# Designing a nanobody against a Spiroplasma PvuRts1 I-like SET and RING associated domain-containing protein

Target sequence: MPNETLQKILQQREIKTTDDIIFRTIFDVLSALFTDENHLSTLKSGYTINNHQQVWLVNIPPPHRLAGEIEKGYANYIAPDGTYLYQFDSTKPLSKRKKLGEQQSQQQTEFVTFEKLNEKEKGIGYHFVGVFRFNGYTDEDCQTMIYKKIANSYHLPPIK

Starting nanobody, numbered sequentially along the chain: QVQLQESGGGLVQAGGSLRLSCAASGSNLNFIVMGWYRQAPGKQRELVAVIFTIGTDYADSVKGRFTISRDNAKNTVYLQMDSLRPEDTAVYYCNALNFSGGGRHYWGQGTQVTVSS

Structure prediction before any mutation:
């Protein structure tokens, strides 16, 4: 509820995976962290922060629902120590999956990533889990993309 | 219904070698990701090595010294640890992820590796 952790984040212009804060909604993430002094959004279309960084808000199903999401064709999973994020998508042809990975590799896109927590014991809402970058596929069908964590903190854009 | 059993841990002198094994048993053993984590006293569990169908990756602290491999016929993943150092002392855990057949991940019970100076 309060704001003390958020105030520290905003004063330091830095959010860390170890910060004890959960944002209730996507709007709460965006309005708290990505607004100017007049509370207007600083993001461009597609949650774009700048030429090489985007905000990524991922729904991580609880373990017992993962199979159902995979059967529907799209699911995300984060490794136990948070070092990898796996994105499964069987709804796209191989060529589009390869092209997406190629574009992300060429652009060296950094994903400022928040996971949606849906478990009472872990919390409900969005938690910052790090900055990630595309790191290939698990197999030749390209259905599961690998994203590797490159940082446990993110320096928020300066307020103008 | 899936069990992971680690073996091969023990006490070894600095500079020595150990090979850890993780045998998987049960049903639906098509794991897309398998790996080794370790936890030293007072520290958090950390990734050591991971193996995918088409690749591997390593923690920087072990790159060049440790090698992960798998034998799919035996449903076993290995961690060859060479040039061991005292800071490699930890409990080593096998981990596996399966998206098919239920979308599950599994941990072994761990095997102790102790490297003496």
């Amino acid at each position: 509820m309060p704001n003390e952790t958020l105030q520290k984040i905003l004063q330091q212009r830095e959010i860390k995976t170890t910060d004890d804060i959960i944002f209730r909604t996507i709007f709460d993430v965006l309005s708290a962290l990505f607004t100017d002094e007049n509370h207007l959004s600083t993001l461009k279309s597609g949650y774009t922060i700048n030429n090489h960084q985007q905000v990524w808000l991922v729904n991580i199903p609880p373990p017992h629902r993962l199979a159902g999401e995979i059967e529907k064709g799209y699911a995300n999973y984060i490794a136990p120590d948070g070092t990898y994020l796996y994105q499964f998508d069987s709804t796209k042809p191989l060529s589009k999956r390869k092209k997406l990975g190629e574009q992300q590799s060429q652009q060296q896109t950094e994903f400022v990533t928040f996971e949606k927590l849906n478990e009472k014991e872990k919390g409900i809402g969005y938690h910052f889990v790090g900055v990630f970058r595309f790191n290939g596929y698990t197999d030749e069908d390209c259905q599961t993309m690998i994203y590797k964590k490159i940082a446990n903190s993110y320096h928020l854009p300066p307020i103008k | 219904q899936v069990q992971l059993q680690e073996s091969g841990g023990g006490l070894v002198q600095a500079g020595g070698s150990l090979r850890l094994s993780c045998a998987a048993s049960g049903s639906n053993l098509n794991f897309i990701v398998m790996g080794w984590y370790r936890q030293a006293p007072g520290k958090q569990r950390e990734l050591v090595a991971v193996i995918f169908t088409i690749g591997t990756d390593y923690a920087d602290s072990v790159k060049g010294r440790f090698t992960i491999s798998r034998d799919n016929a035996k449903n076993t993943v290995y961690l060859q640890m060479d040039s061991l150092r005292p800071e490699d002392t930890a409990v080593y855990y096998c981990n596996a992820l399966n998206f098919s057949g239920g979308g599950r991940h599994y941990w072994g019970q761990g095997t102790q590796v102790t490297v003496s100076s």

All structures and binding changes here are computed predictions, not experimental observations.

## Candidate 1

With tyrosine in place of the binder's Val33 and Phe52, predicted affinity is far lower. Originally, both touch target Tyr86, and Phe52 in CDR2 also meets Thr138 and Ile146. The variant has no reliable pose, so crowding around Tyr86 is only a guess.

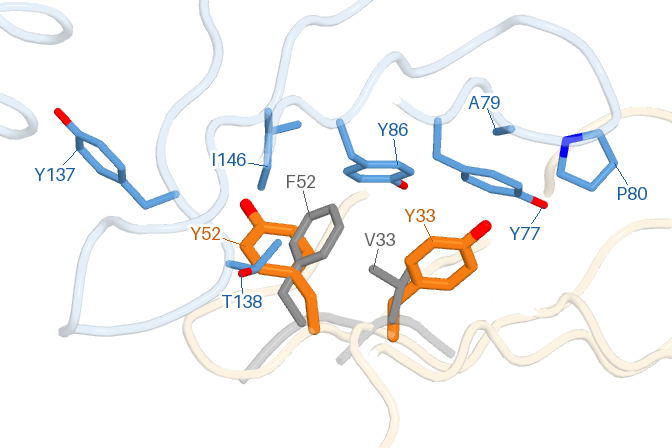
Tyrosines at 33 and 52, overlaid on the earlier pose near target Tyr86 and Ile146, with old side chains gray, new ones orange and target residues blue. Here and below, any dashes link polar atoms that lie close in one sampled model; the text counts only contacts that most of the models share.

## Candidate 2

With tyrosine in place of Val33 and glycine in place of Phe52, the modelled interaction suffers badly and no credible pose emerges. Glycine cannot supply the ring's packing against target Tyr86 and Ile146, though Tyr33 could also be responsible.

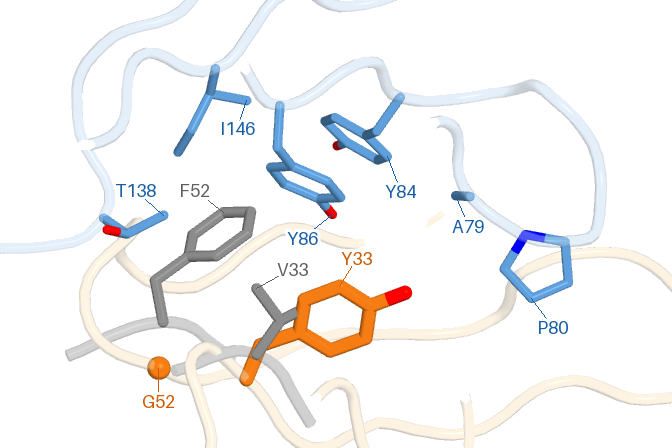
Tyr33 and Gly52, overlaid on the earlier pose near target Tyr86, Thr138 and Ile146.

## Candidate 3

Leucine in place of Asn95 and tyrosine in place of Leu97, both in CDR3, seem unfavorable to predicted binding. Leu95 only brushes target Pro80, where asparagine had no steady contact. Tyr97 keeps leucine's partners, target Tyr77 and Tyr86, while binder Phe99 loses target Leu66. The extra bulk may displace the loop.

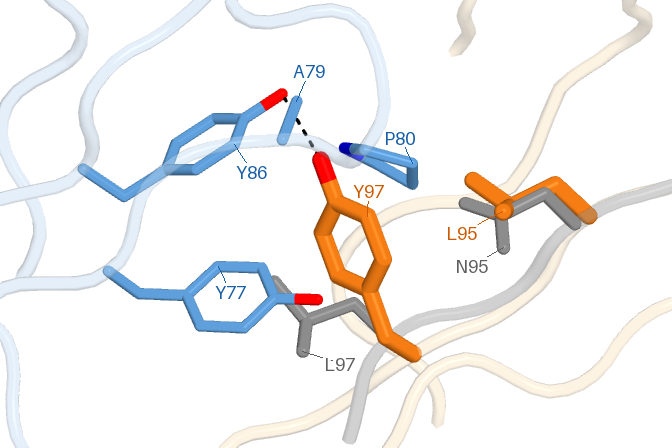
Leu95 and Tyr97 with target Tyr77, Pro80 and Tyr86.

## Candidate 4

Tyrosine in place of Asp57 and phenylalanine in place of Leu97 give much lower predicted affinity and no dependable pose. Asp57 hydrogen-bonds to target Tyr84 and forms a salt bridge with Lys148. Losing that charge could matter, as could the larger side chain at 97.

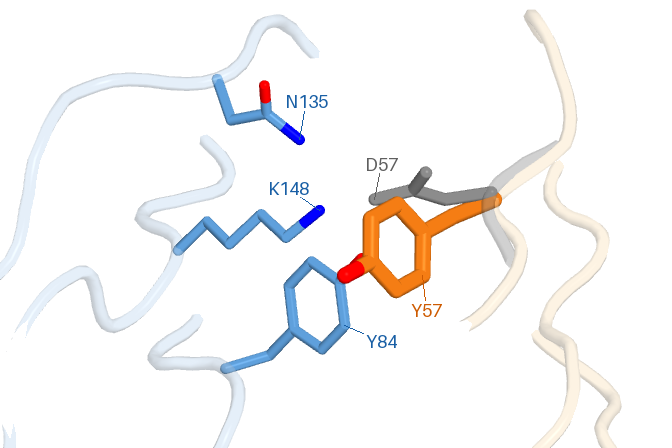
Tyr57, overlaid on the earlier pose near target Tyr84 and Lys148.

## Candidate 5

With lysine in place of Phe52 and threonine in place of Gly102, the computed interaction suffers heavily, leaving the pose uncertain. Lysine would bring a charge into the ring's largely nonpolar site. Gly102 only grazes target Pro63 and Ala67, but its flexibility may count.

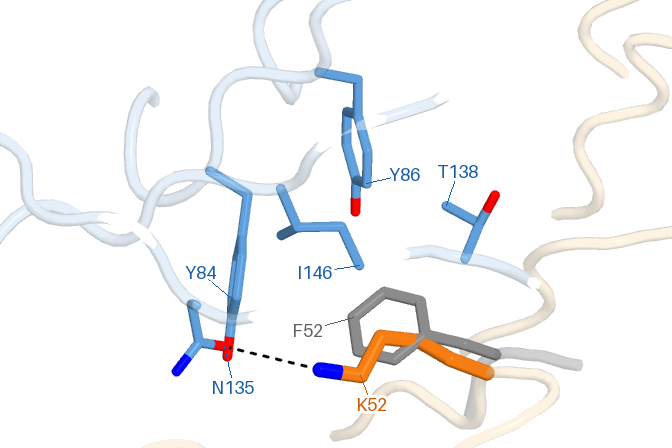
Lys52 with target Tyr86, Thr138 and Ile146.

## Candidate 6

Isoleucine in place of Val50 and asparagine in place of Thr53 appear inconsequential for predicted binding. Ile50 rests on target Tyr84 as valine did. Asn53 keeps the backbone hydrogen bond to target Thr138 and adds a hydrogen bond to Asp139, perhaps too exposed to pay off. Neither change is kept.

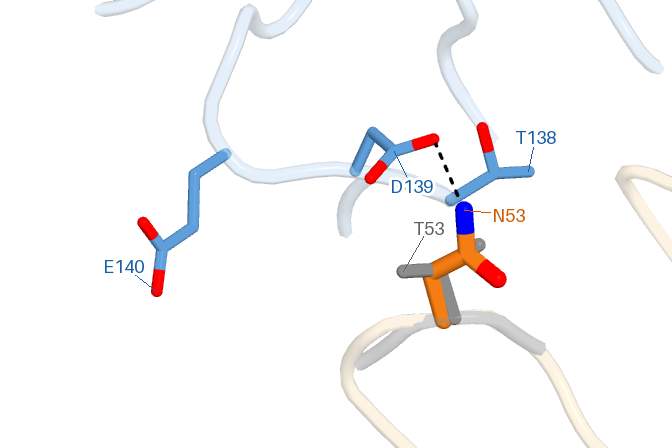
Asn53 with target Thr138, Asp139 and Glu140.

## Candidate 7

Isoleucine in place of Val50 and glutamate in place of Phe52 sharply lower predicted affinity, with no trustworthy pose. Since Ile50 was tolerated in candidate 6, suspicion falls on Glu52. A carboxylate is probably a poor substitute for a ring against target Tyr86 and Ile146.

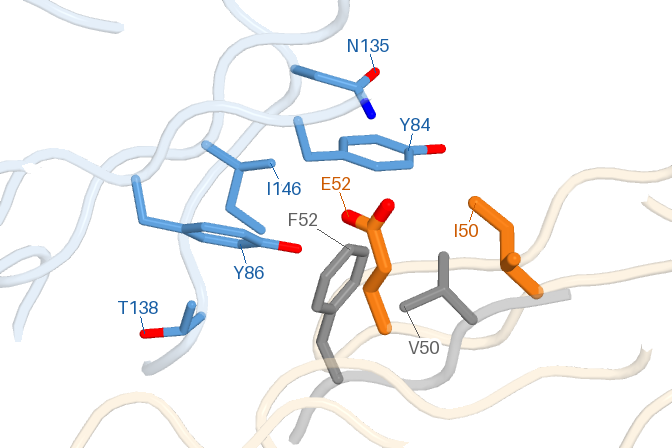
Ile50 and Glu52 with target Tyr84, Tyr86 and Ile146.

## Candidate 8

With leucine in place of Phe52 and methionine in place of Phe99, the modelled interaction suffers greatly and the binder is not placed reliably. Phe99 lies against target Leu66, Ile70, Tyr77, Tyr86, Phe88 and Thr144. Both replacements are hydrophobic, suggesting that shape matters at one site or both.

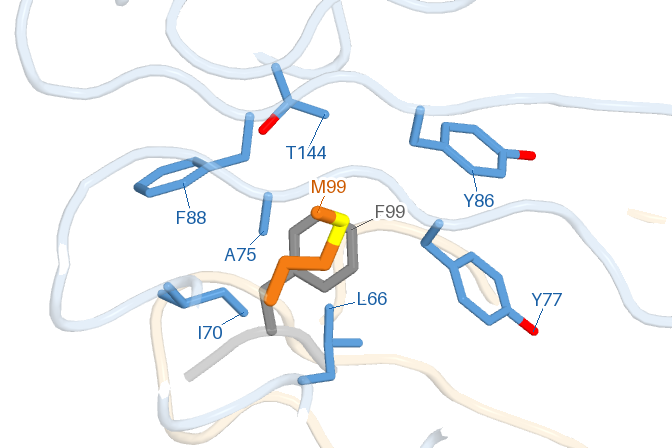
Met99 with target Leu66, Ile70, Tyr77 and Phe88.

## Candidate 9

Tyrosine in place of Ile54 and asparagine in place of Phe99 look very unfavorable to predicted binding. Ile54 lies along the target loop from Tyr137 to Glu140, while asparagine would put a small polar group in Phe99's greasy patch. Without a convincing pose, either could be the cause.

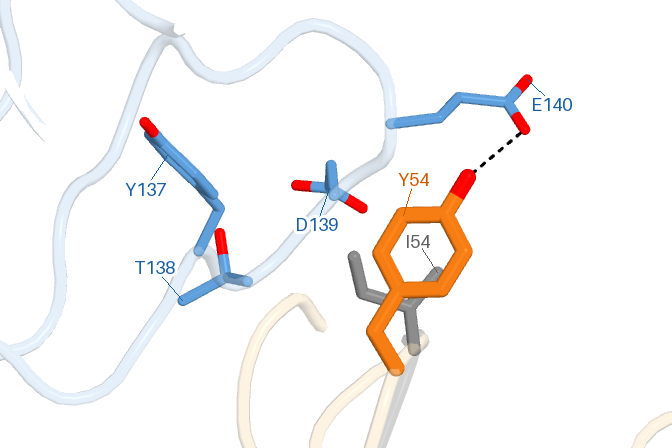
Tyr54 with the target loop from Tyr137 to Glu140.

## Candidate 10

Lysine in place of Leu97 and threonine in place of Gly102 leave predicted affinity far lower and the pose unresolved. Leucine's partners, target Tyr77 and Tyr86, offer lysine no countercharge. Thr102 also appeared in candidate 5 and remains a suspect.

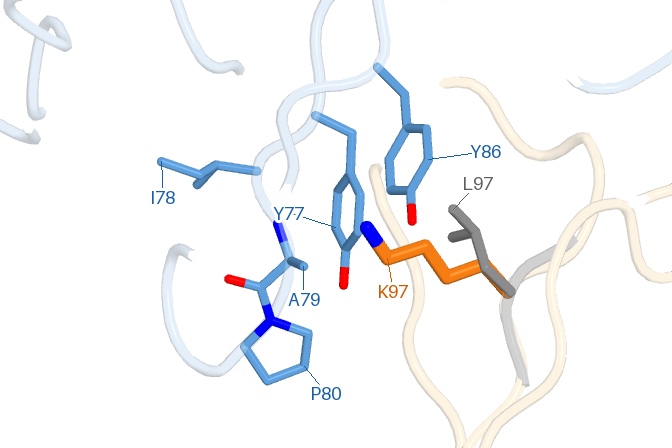
Lys97, overlaid on the earlier pose near target Tyr77 and Tyr86.

## Candidate 11

With tyrosine in place of Thr53 and serine in place of Ile54, the computed interaction suffers severely, with no clear pose. Both original residues make backbone hydrogen bonds to target Thr138. Altered side-chain packing might disturb that pairing.

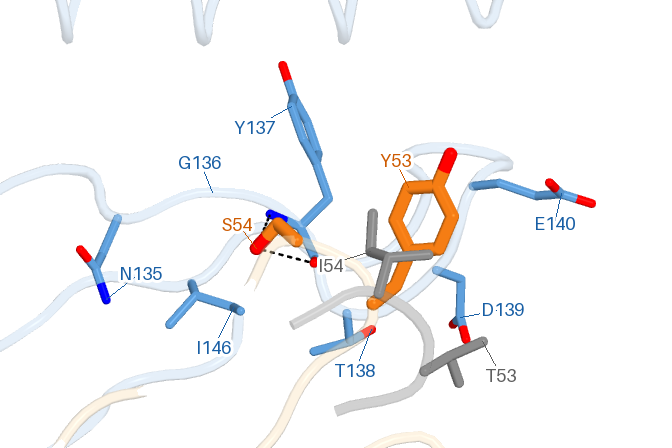
Tyr53 and Ser54 with target Thr138, Asp139 and Glu140.

## Candidate 12

Tyrosine in place of Val33 and lysine in place of Ile54 seem strongly unfavorable to predicted binding, and no firm pose results. Lysine should suit the acidic target residues Asp139 and Glu140. Tyr33, replacing a compact contact with target Tyr86, has now featured in three large losses, though never alone.

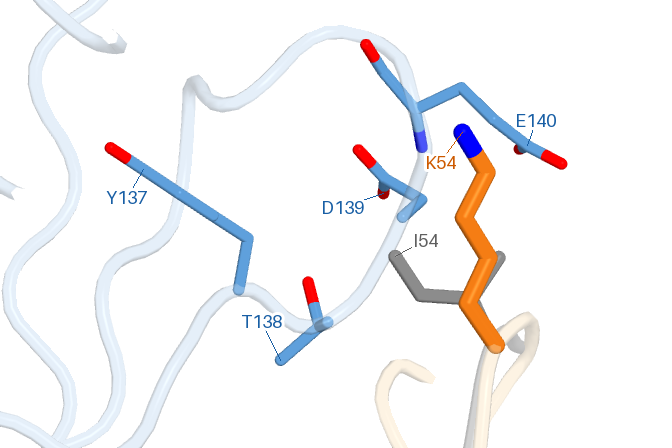
Lys54, overlaid on the earlier pose near target Asp139 and Glu140.

## Candidate 13

With proline in place of Leu97 and serine in place of Gly103, predicted affinity is higher, and this becomes the working design. The contacts do not explain it. Pro97 only skims target Tyr77, and Ser103 retains just Pro63 of glycine's faint target contacts. Binder Val33 loses target Tyr86, binder Phe99 loses target Phe88, and binder Lys63 approaches the like-charged target Lys148. Possibly the changes stiffen CDR3 in a useful shape.

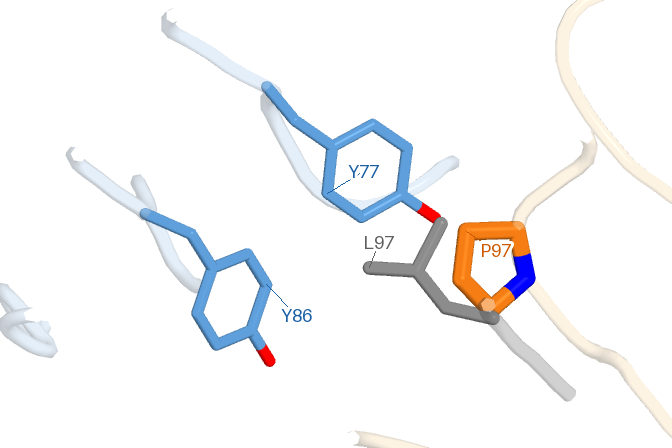
Pro97 with target Tyr77 and Tyr86.

## Candidate 14

With serine in place of Val50 and arginine in place of Gly102, the modelled interaction suffers greatly. Valine's packing on target Tyr84 dwindles to a touch, and Arg102, like glycine, hardly reaches target Pro63. New contacts, including a backbone hydrogen bond from binder Phe99 to target Ala67, do not compensate. Lost hydrophobic packing or lost loop flexibility could be responsible.

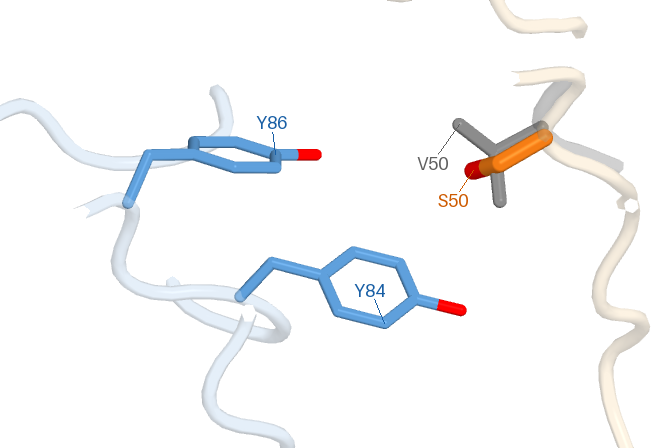
Ser50 with target Tyr84 and Tyr86.

## Candidate 15

Glycine in place of Asn95 and isoleucine in place of Phe99 appear highly unfavorable to predicted binding, and the pose becomes unreliable. In the working design, Asn95 grazes target Pro80 and Phe99 rests on Leu66 and Ile70. Glycine might loosen the base of CDR3, or branched isoleucine might fit poorly.

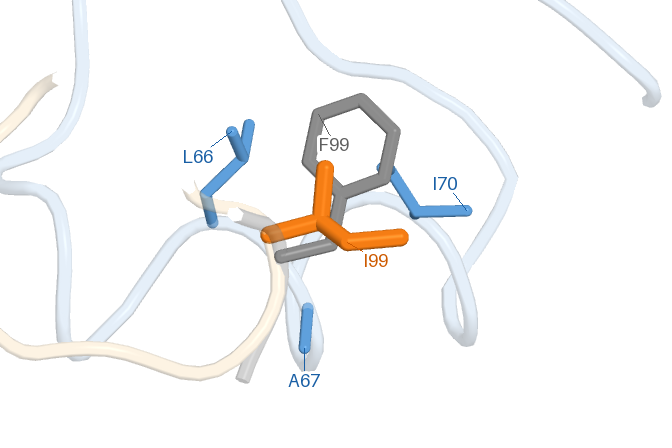
Ile99 with target Leu66, Ala67 and Ile70.

## Candidate 16

Lysine in place of Ile54 and arginine in place of Phe99 raise predicted affinity, and both enter the working design. The pose shifts. Position 54 gives up its backbone bond to target Thr138, and the lysine lies against Asp139 and forms a salt bridge with Asp141. Arg99 leaves target Leu66 and Ile70 and scarcely touches His64.

Binder Ile32 gains target Ala67, binder Val33 gains Tyr77, and binder Val50 moves from Tyr84 to Tyr86. Binder Thr53 also loses its bond to Thr138, and Phe52 loses Ile146. The salt bridge plausibly helps, but neither change is isolated, and Lys54 accompanied a large loss in candidate 12, so context matters.

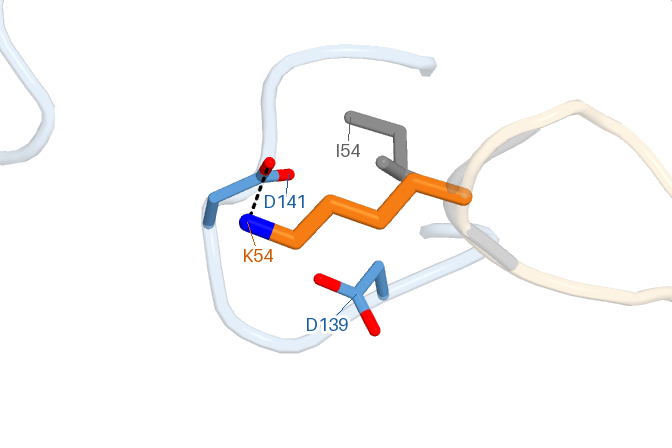
Lys54 with target Asp139 and Asp141, with the old binder overlaid on the new pose.

## Candidate 17

With tyrosine in place of both Asn95 and Arg99, the computed interaction suffers badly. Tyr95 packs against target Pro80 and Tyr99 against Pro63, where the old residues made only glancing contacts. The added packing does not explain the loss, though the rings might distort CDR3.

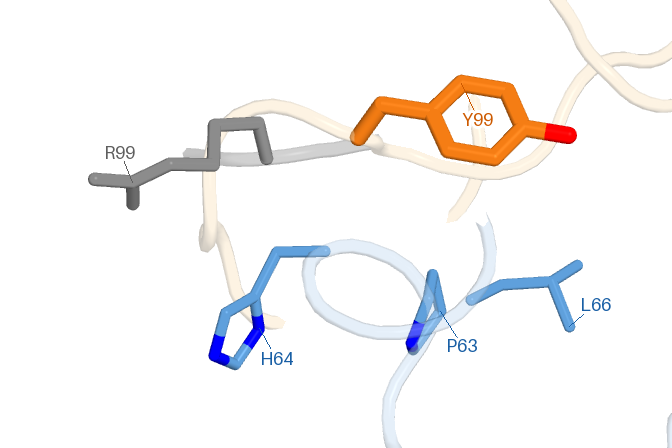
Tyr99 with target Pro63, His64 and Leu66.

## What the target wants

The best design is candidate 16, carrying Lys54, Pro97, Arg99 and Ser103. It has a confidently modelled interface and is predicted to bind far better than the start.

Final sequence: QVQLQESGGGLVQAGGSLRLSCAASGSNLNFIVMGWYRQAPGKQRELVAVIFTKGTDYADSVKGRFTISRDNAKNTVYLQMDSLRPEDTAVYYCNAPNRSGGSRHYWGQGTQVTVSS

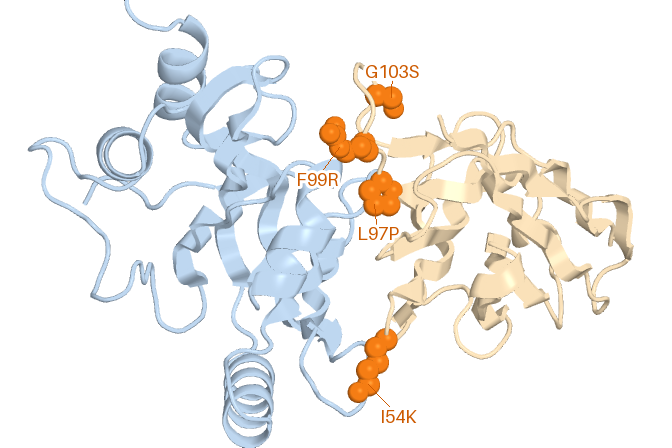
The final complex, with the target pale blue, the binder pale orange and changed side chains as orange spheres.

The predictions favor nonpolar packing on target Tyr77 and Tyr86, supplied by compact binder side chains at Val33 and Val50 and the ring of Phe52. Binder Ile32 covers target Ala67 and Ile70. In the framework, Tyr37 and Trp107 cover target Pro80, while Leu47 meets Tyr84 and bonds through its backbone to Asp81.

Around this core, they favor complementary charges: binder Lys54 with target Asp141, binder Asp60 with target Lys148, and binder Arg104 with target Glu119. Binder Asp57 hydrogen-bonds to target Tyr86, and the backbones of binder Thr56 and Asn98 pair with target Thr138 and His64. Binder Pro97 sits on target Pro63, and position 99 needs no ring in this pose.

They disfavor replacing binder Phe52, Asn95 or Gly102, tyrosine at 33, serine at 50, and aromatics at 97. All of these were tried in pairs, so each warning is provisional. Added contact alone is no guarantee of better predicted binding.